Engineer: The target is GrlR, a Pseudomonas negative regulator of type III secretion: MSTEKQTVSKIEQSHRGSGSSTITVVTDGHSEGFHANYFSGDRFYIHMEVNSVELRIQYGKRLSDGLNELPAGSFGLEYKSPAGADFDNVTGGTISVTVTGGTFKGELKNVTVTGSGGTATFYGKYDMTV

The starting binder is a nanobody: EVQLVESGGGQVETGGSLRLSCQASGSIFSAYDLAWFRQRPGKEREFVATIWTSGSGKTYGSSVKGRFTISRDNAKSTVYLQMNSLKPEDTAVYYCYAVDRRRSSWGQGTQVTVSS

Structure prediction before any mutation:
């Protein structure tokens, strides 16, 4: 019998991690460092933030153990800048993520993202352990 | 935290359409990125579509692009998946997924069956 399954959402599981980032963000010719002090994520996403600045990535798949290469078009990225501008349309670059157990080591390679603040370019690394 | 309830699944013939809904309760809905995933028989759970908090960004899996549309109605705390031109390979349990900056939540799924 094909019956629609009525479900109640599961209790949310905390994905809080610890880590560091050394990511450079270039907007309007200005370069600034993004050194997150808050991390959360799993094999589907990572959220990084410091003060009111947020960098969120949805990988577009469940990451496999080992190296994952993600070209533009396969992942989503949202950046909320210190000025409050929002960048959410990935137009170029790649992200690589190496997964070992609960450790996620990512690198943004000339990722370009457009939005209300124009174009932002990202390069650098993050490291998160959950 | 957010609680998610999917509806709209069922059986449909090849070429047909279905609209899935996922209603959220508990937390501020507009703070969540929302997505649909599916698990086809014998396969791992796979990405279908996502919509950012702003509603401006949408991303689709390659197998559904051009046929499925994700949308959200923040006033009703609901995310939708319009599924057109359905194929037997779209048969799966479809899961709603919500994530904010700190946590994520899954619905328990709704079955979609596409008959030939």
């Amino acid at each position: 019998m094909s019956t629609e399954k009525q479900t109640v959402s599961k209790i949310e599981q905390s994905h809080r991690g610890s880590g560091s980032s050394t990511i450079t963000v270039v907007t309007d010719g200005h370069s600034e460092g993004f050194h997150a002090n808050y991390f959360s994520g799993d094999r589907f996403y990572i959220h990084m933030e410091v003060n009111s600045v947020e960098l969120r990535i949805q990988y577009g798949k469940r990451l496999s153990d080992g190296l994952n290469e993600l070209p533009a078009g396969s992942f989503g990225l949202e950046y909320k800048s210190p000025a409050g501008a929002d960048f959410d349309n990935v137009t170029g670059g790649t992200i690589s993520v190496t997964v070992t157990g609960g450790t996620f080591k990512g690198e943004l390679k000339n990722v370009t993202v457009t939005g209300s603040g124009g174009t932002a370019t990202f390069y650098g690394k993050y490291d998160m352990t959950v | 935290e957010v609680q998610l309830v999917e509806s709209g699944g069922g059986q449909v013939e090849t070429g047909g359409s279905l609209r899935l809904s996922c209603q959220a309760s508990g937390s501020i809905f507009s703070a969540y990125d929302l997505a649909w995933f599916r698990q086809r028989p014998g396969k791992e759970r796979e990405f279908v579509a996502t919509i950012w908090t702003s509603g401006s960004g949408k991303t689709y899996g390659s197998s559904v692009k051009g046929r499925f549309t994700i949308s959200r109605d923040n006033a009703k705390s609901t995310v939708y998946l319009q599924m057109n031109s359905l194929k037997p390979e779209d048969t799966a349990v479809y899961y709603c997924y919500a994530v904010d900056r700190r946590r994520s939540s899954w619905g328990q799924g709704t079955q979609v069956t596409v008959s030939s």

With each chain numbered sequentially rather than by an antibody scheme, what is the site like?

Analyst: It is mostly strands, mixing aromatics such as Tyr38, Phe44 and Tyr45 with charged or polar residues such as Arg56, Gln58, Glu78 and Asp88. The starting binder has no reliable pose, so its contacts are unknown. All structures and binding effects here are computed and would need testing in the laboratory.

Engineer: What happens with Trp52Tyr in the binder's CDR2 and Arg101Pro in CDR3?

Analyst: That candidate ranks lower than the parent sequence, our best so far. It also lacks a dependable pose, so contacts offer no explanation.

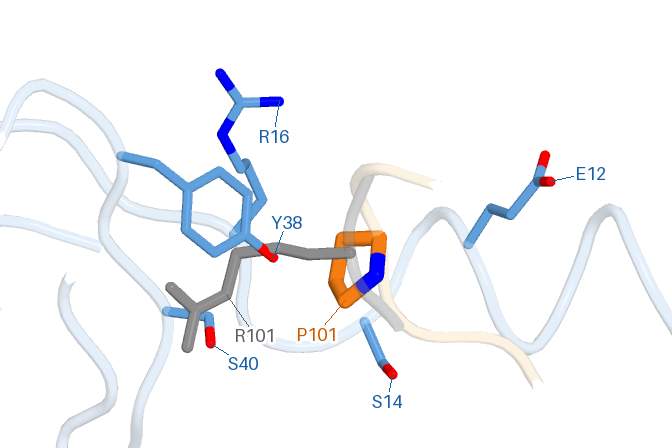
Arg101Pro near target Tyr38 and Ser40, with the old binder overlaid on the new pose (old side chain gray, new orange, target blue). Only one of the repeated predictions is pictured each time, with dashes for its possible hydrogen bonds; the discussion ignores those that don't recur across predictions.

Engineer: And Ser56Asp in CDR2, with Arg101Tyr and Ser105Met in CDR3?

Analyst: A predicted loss, with the placement still uncertain.

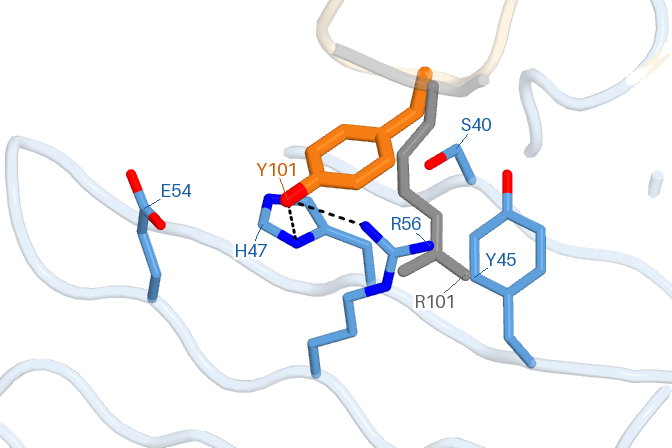
Arg101Tyr, overlaid near target Tyr45 and His47.

Engineer: Ser54Asn lengthens a polar CDR2 side chain, and Tyr97Phe removes a CDR3 hydroxyl. How do they fare?

Analyst: The pair ranks lower, and no trustworthy interface appears.

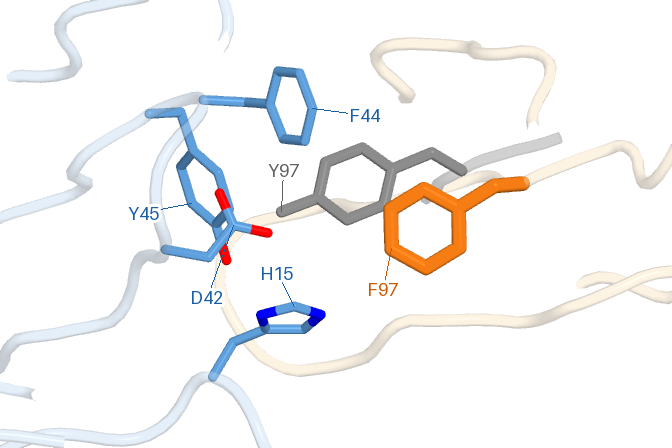
Tyr97Phe near target Asp42 and Phe44.

Engineer: What about Thr50Val in CDR2 with Ser104Pro in CDR3?

Analyst: The ranking is essentially unchanged. The pose stays unresolved, and the parent sequence stands.

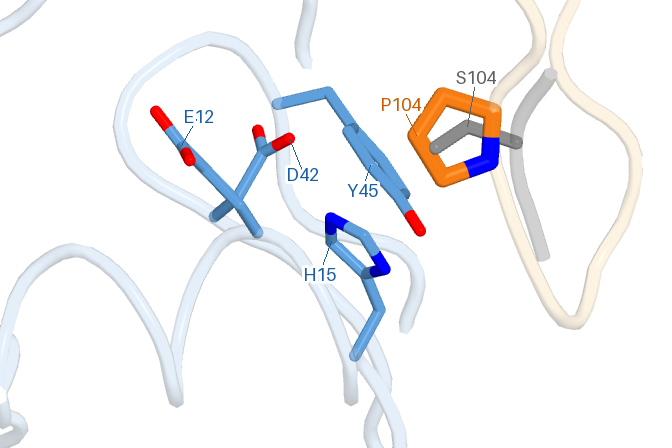
Ser104Pro near target His15 and Asp42.

Engineer: Suppose Tyr32Met in CDR1 and Tyr97Asp each remove a ring?

Analyst: The result is a predicted loss, with no settled pose to show why.

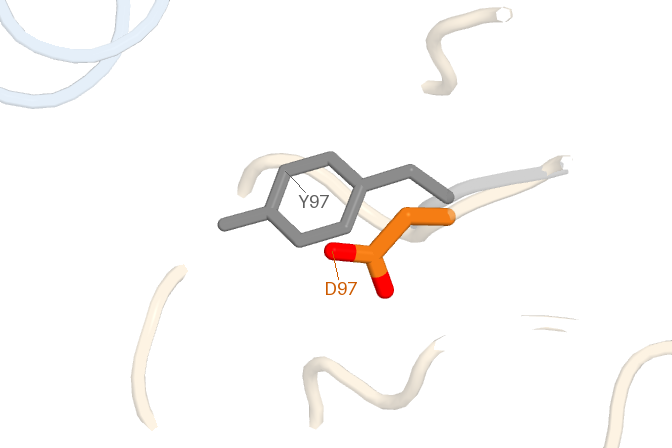
Tyr97Asp in an overlay, with no target residue close enough to draw.

Engineer: Asp33Thr in CDR1 and Arg101Ile each remove a charge. What follows?

Analyst: This candidate ranks lower too, and its position remains doubtful.

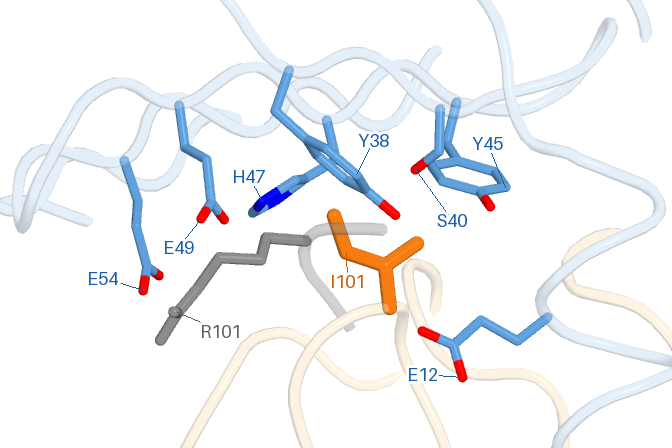
Arg101Ile near target Tyr38, His47 and Glu49.

Engineer: How does Trp52Tyr do alongside Arg102Val in CDR3?

Analyst: It brings a predicted loss and no credible docking, so we keep the starting sequence.

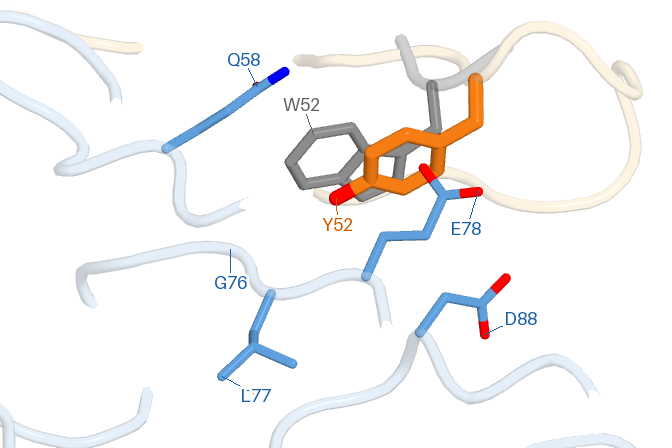
Trp52Tyr near target Gln58, Leu77 and Glu78.

Engineer: And Asp100Asn with Arg102Asp, both in CDR3?

Analyst: A large predicted gain, and this becomes the parent sequence. A pose emerges in which Asp102 hydrogen-bonds to the target's Tyr38, while Asn100 grazes the target's Ser40 and Tyr45. Moving the negative charge along the loop and dropping an arginine may help CDR3 settle, but the swaps cannot be credited separately.

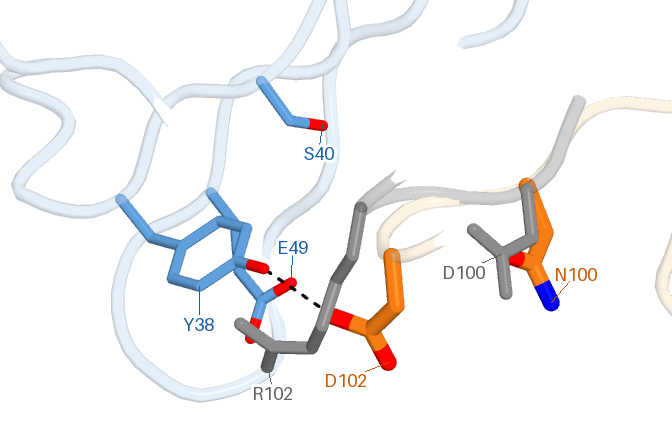
Arg102Asp and Asp100Asn near target Tyr38, Ser40 and Glu49.

Engineer: What do Trp52Thr and Gly57Tyr do in CDR2?

Analyst: Trp52 lies across the target's Arg56 to Gln58 and Gly76 to Glu78, and Gly57 brushes the target's Asp88. The candidate ranks far lower and loses its defined pose. Threonine probably cannot cover the ring's footprint, and tyrosine may crowd the glycine's space.

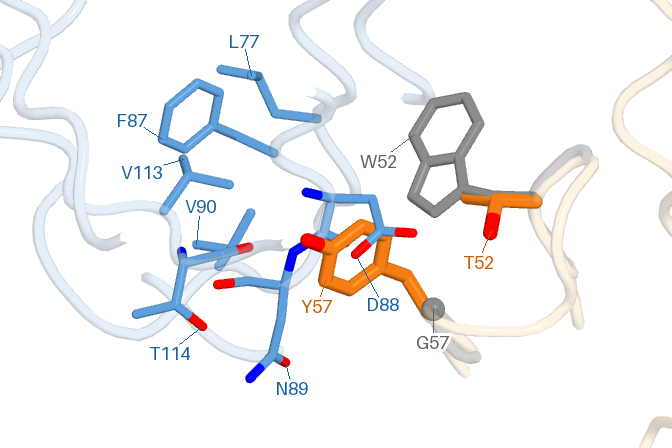
Trp52Thr and Gly57Tyr, laid onto the earlier pose near target Leu77 and Asp88.

Engineer: How about Asp33Lys, Arg101Lys and Asp102Thr?

Analyst: Asp33 forms a salt bridge with the target's Arg56, though it is close to the like-charged Glu78. Arg101 pairs with the target's Glu49, rests on Tyr38 and His47, and bonds to Ser40 through its backbone. Asp102 has its bond to the target's Tyr38. The predicted loss is large, and the pose becomes unreliable. Lys33 would face a positive partner, and Lys101 lacks arginine's flat packing surface, so there are several possible causes.

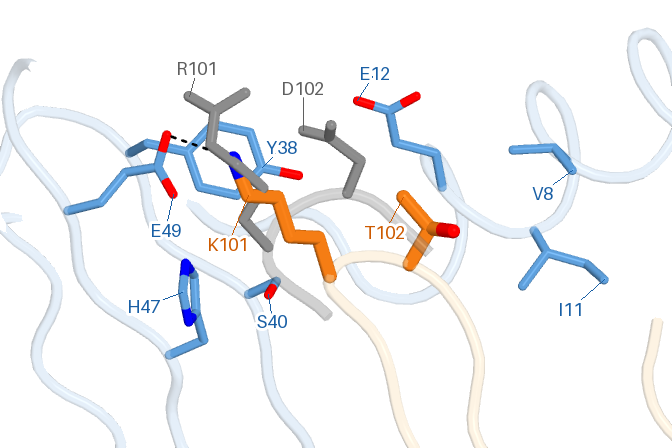
Arg101Lys and Asp102Thr near target Tyr38, His47 and Glu49.

Engineer: And Asp102Tyr with Ser104Gly?

Analyst: Asp102 bonds to the target's Tyr38, while Ser104 has no lasting contact. Together the swaps rank much lower, leaving no clear pose. Losing that bond or loosening the loop with glycine could be responsible.

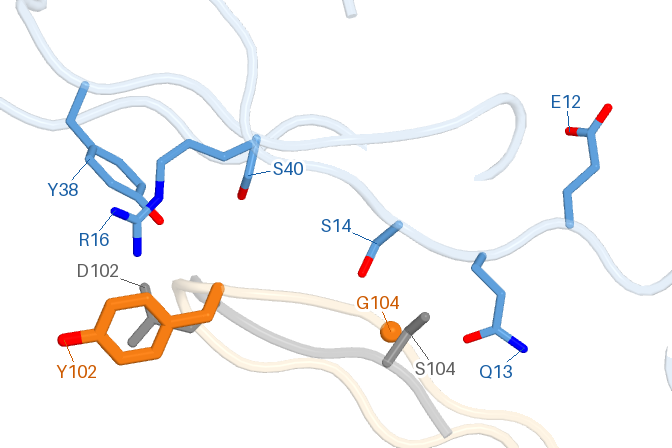
Asp102Tyr and Ser104Gly near target Ser14, Arg16 and Tyr38.

Engineer: What comes of Thr50Leu, Trp52Phe and Thr53Arg in CDR2?

Analyst: Thr50 touches and hydrogen-bonds to the target's Gln58, Trp52 covers its broad patch, and Thr53 skims the target's Arg56 and Glu78. The trio ranks far higher and is carried forward. Leu50 rests against the target's Gln58, Phe52 covers Gln58 and Gly76 to Glu78, and Arg53 leans on Arg56 despite their like charges.

Elsewhere, the backbones of binder Gly57 and Arg101 gain bonds to target Asp88 and Tyr45 respectively, and binder Thr59 meets target Phe75. The smaller ring may let the loop seat better, though no swap is isolated.

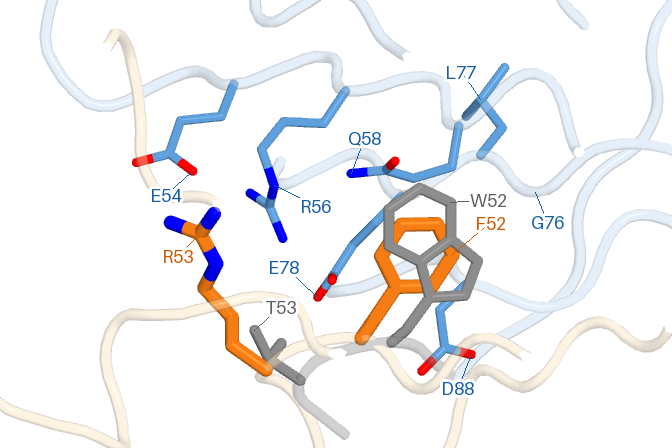
Trp52Phe and Thr53Arg near target Arg56, Gln58 and Glu78.

Engineer: Suppose Phe52Trp and Asp102Arg restore the original residues?

Analyst: Phe52 has the contacts just described, and Asp102 now sits against the target's Arg16. A large predicted loss follows, with no dependable pose. Arg102 could repel that arginine, and the bigger ring may no longer fit.

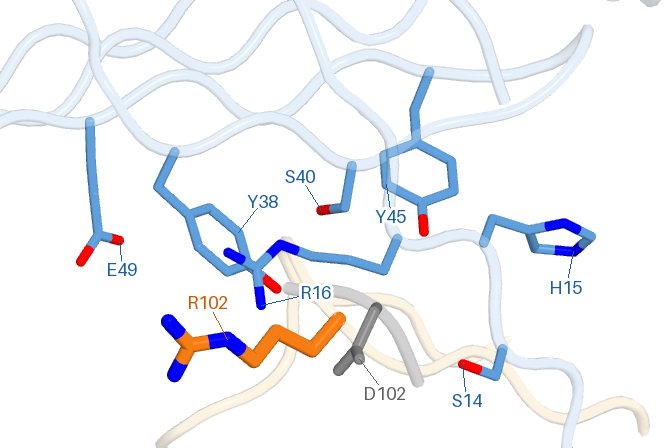
Asp102Arg, laid onto the earlier pose near target Arg16 and Tyr38.

Engineer: What if Phe52Trp comes with Arg103Gly in CDR3?

Analyst: Phe52 covers the same patch, and Arg103 only brushes the target's Tyr45. This ranks far lower as well. Trp52 contacts the target's Arg56 in place of Gln58, and Gly103 grazes Ser14. Binder Asp102 and Ser104 gain bonds to target Tyr38 and Asp42, but the Thr59 packing and Arg101's bond to Tyr45 disappear, as does binder Ser54's bond to target Asp88. Tryptophan may displace this version of CDR2.

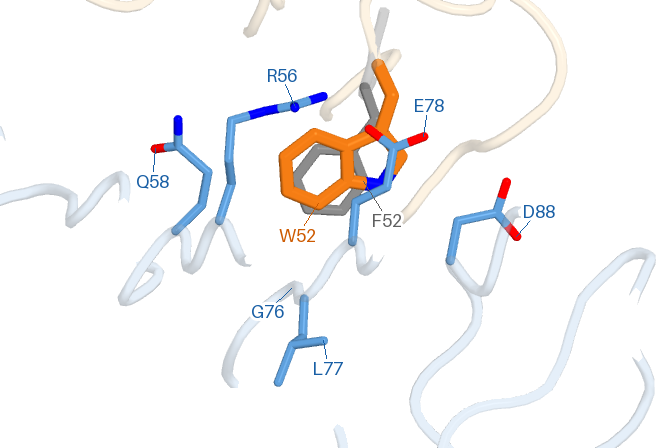
Phe52Trp near target Arg56, Gln58 and Glu78.

Engineer: And Ser56Thr with Arg103Gly?

Analyst: Ser56 hydrogen-bonds to the target's Asp88, and Arg103 has its light touch on Tyr45. This is a predicted gain, giving a new parent sequence. Thr56 keeps the bond, and Gly103 skims the target's Ser14. The pose shifts: binder Asp33 gains packing and a hydrogen bond with target Tyr45, and binder Leu34's backbone bonds to target Gln58. Arg101's bond to Tyr45 and Asp102's contact with Arg16 are lost.

Glycine may give CDR3 room to adjust. Its tolerance here also suggests that tryptophan drove the previous loss.

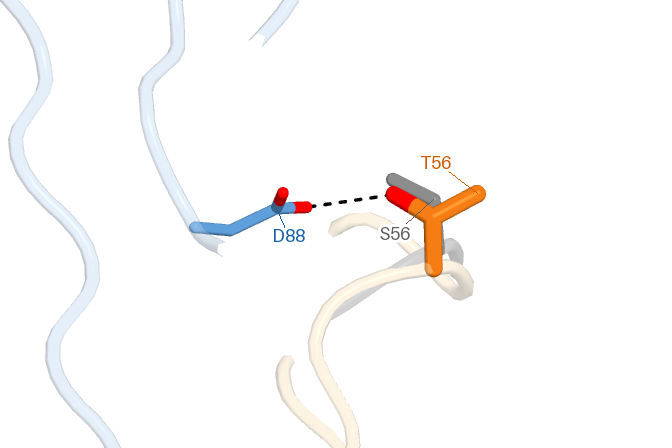
Ser56Thr beside target Asp88.

Engineer: What about Leu34Asn in CDR1, with Arg53Tyr and Thr59Leu in CDR2?

Analyst: Leu34 has that backbone bond. Arg53, still against the target's Arg56, now bonds to Tyr45 and forms a salt bridge with Glu54. Thr59 rests on the target's Ser74 and Phe75, bonding to the latter's backbone. The predicted loss is large.

In a shifted pose, Asn34 has no steady partner, Tyr53 turns to the target's Glu78 and Lys80, and Leu59 packs without a hydrogen bond. Binder Asp33 trades target Tyr45 for Gln58, and binder Phe37 leaves target Lys61. The new contacts apparently cannot replace the old polar network.

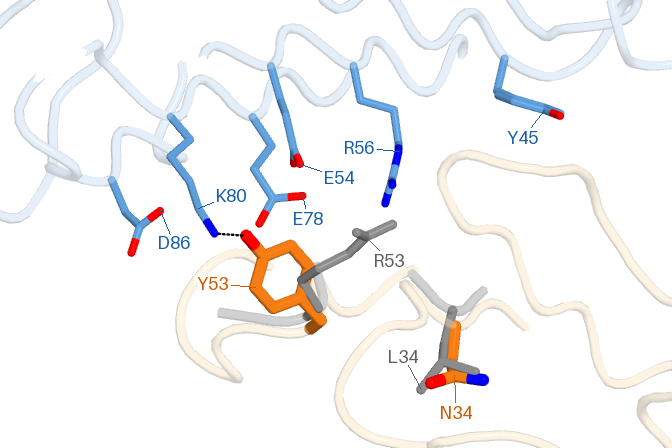
Arg53Tyr and Leu34Asn near target Tyr45, Glu54, Glu78 and Lys80.

Engineer: And Tyr97Val with Ser104Thr?

Analyst: Tyr97 bonds to the target's Asp42 and packs against Phe44, while Ser104 touches the target's Ser14 and bonds to its backbone. The candidate ranks much lower. Val97 makes no stable contact, and Thr104 bonds to Asp42 instead. The pose moves, separating binder Asp33 from target Tyr45 and binder Leu34 from target Gln58. Losing tyrosine's reach is a plausible cause, though the other swap may contribute.

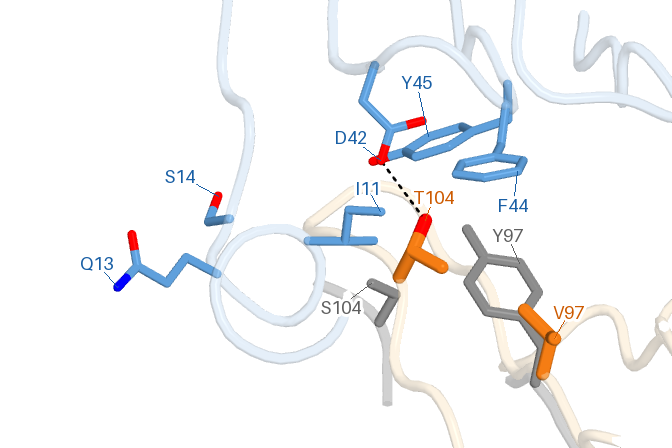
Ser104Thr and Tyr97Val near target Ser14, Asp42 and Phe44.

Engineer: Which design is best overall?

Analyst: The one carrying Thr50Leu, Trp52Phe, Thr53Arg, Ser56Thr, Asp100Asn, Arg102Asp and Arg103Gly. It ranks far higher than the start and has a confidently predicted interface: EVQLVESGGGQVETGGSLRLSCQASGSIFSAYDLAWFRQRPGKEREFVALIFRSGTGKTYGSSVKGRFTISRDNAKSTVYLQMNSLKPEDTAVYYCYAVNRDGSSWGQGTQVTVSS

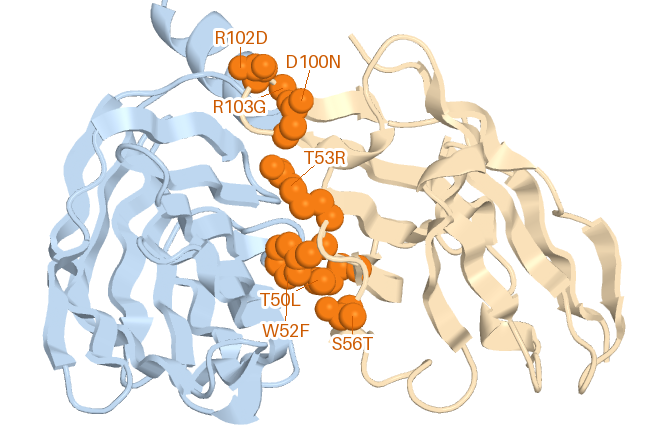
The final complex, with the target pale blue, the binder pale orange and changed side chains as orange spheres.

Engineer: So what does this target want from a binder?

Analyst: In CDR2, the predictions favor Leu50 and Phe52 over the target's Gln58 and Gly76, with Arg53 reaching the target's Glu54 and Tyr45. Small hydroxyl side chains at binder positions 54 and 56 and the Gly57 backbone bond to target Asp88, while Thr59 holds the backbone of target Phe75.

Elsewhere they favor an acid at binder position 33 facing target Arg56, tyrosine at 97 for target Asp42 and Phe44, and arginine at 101 for target Glu49, Tyr38 and His47. Framework aromatics Phe37 and Trp106 also pack against target Phe44. Binder Asn100 and Asp102 accompany the arrival of a defined pose, although neither holds a steady contact in the final model.

The predictions argue against shrinking binder residue 52 to threonine, restoring tryptophan beside Leu50 and Arg53, reversing the charge at 33 or 102, and removing the ring at 97. Each lesson comes from combined swaps, so it is an inference about the individual position.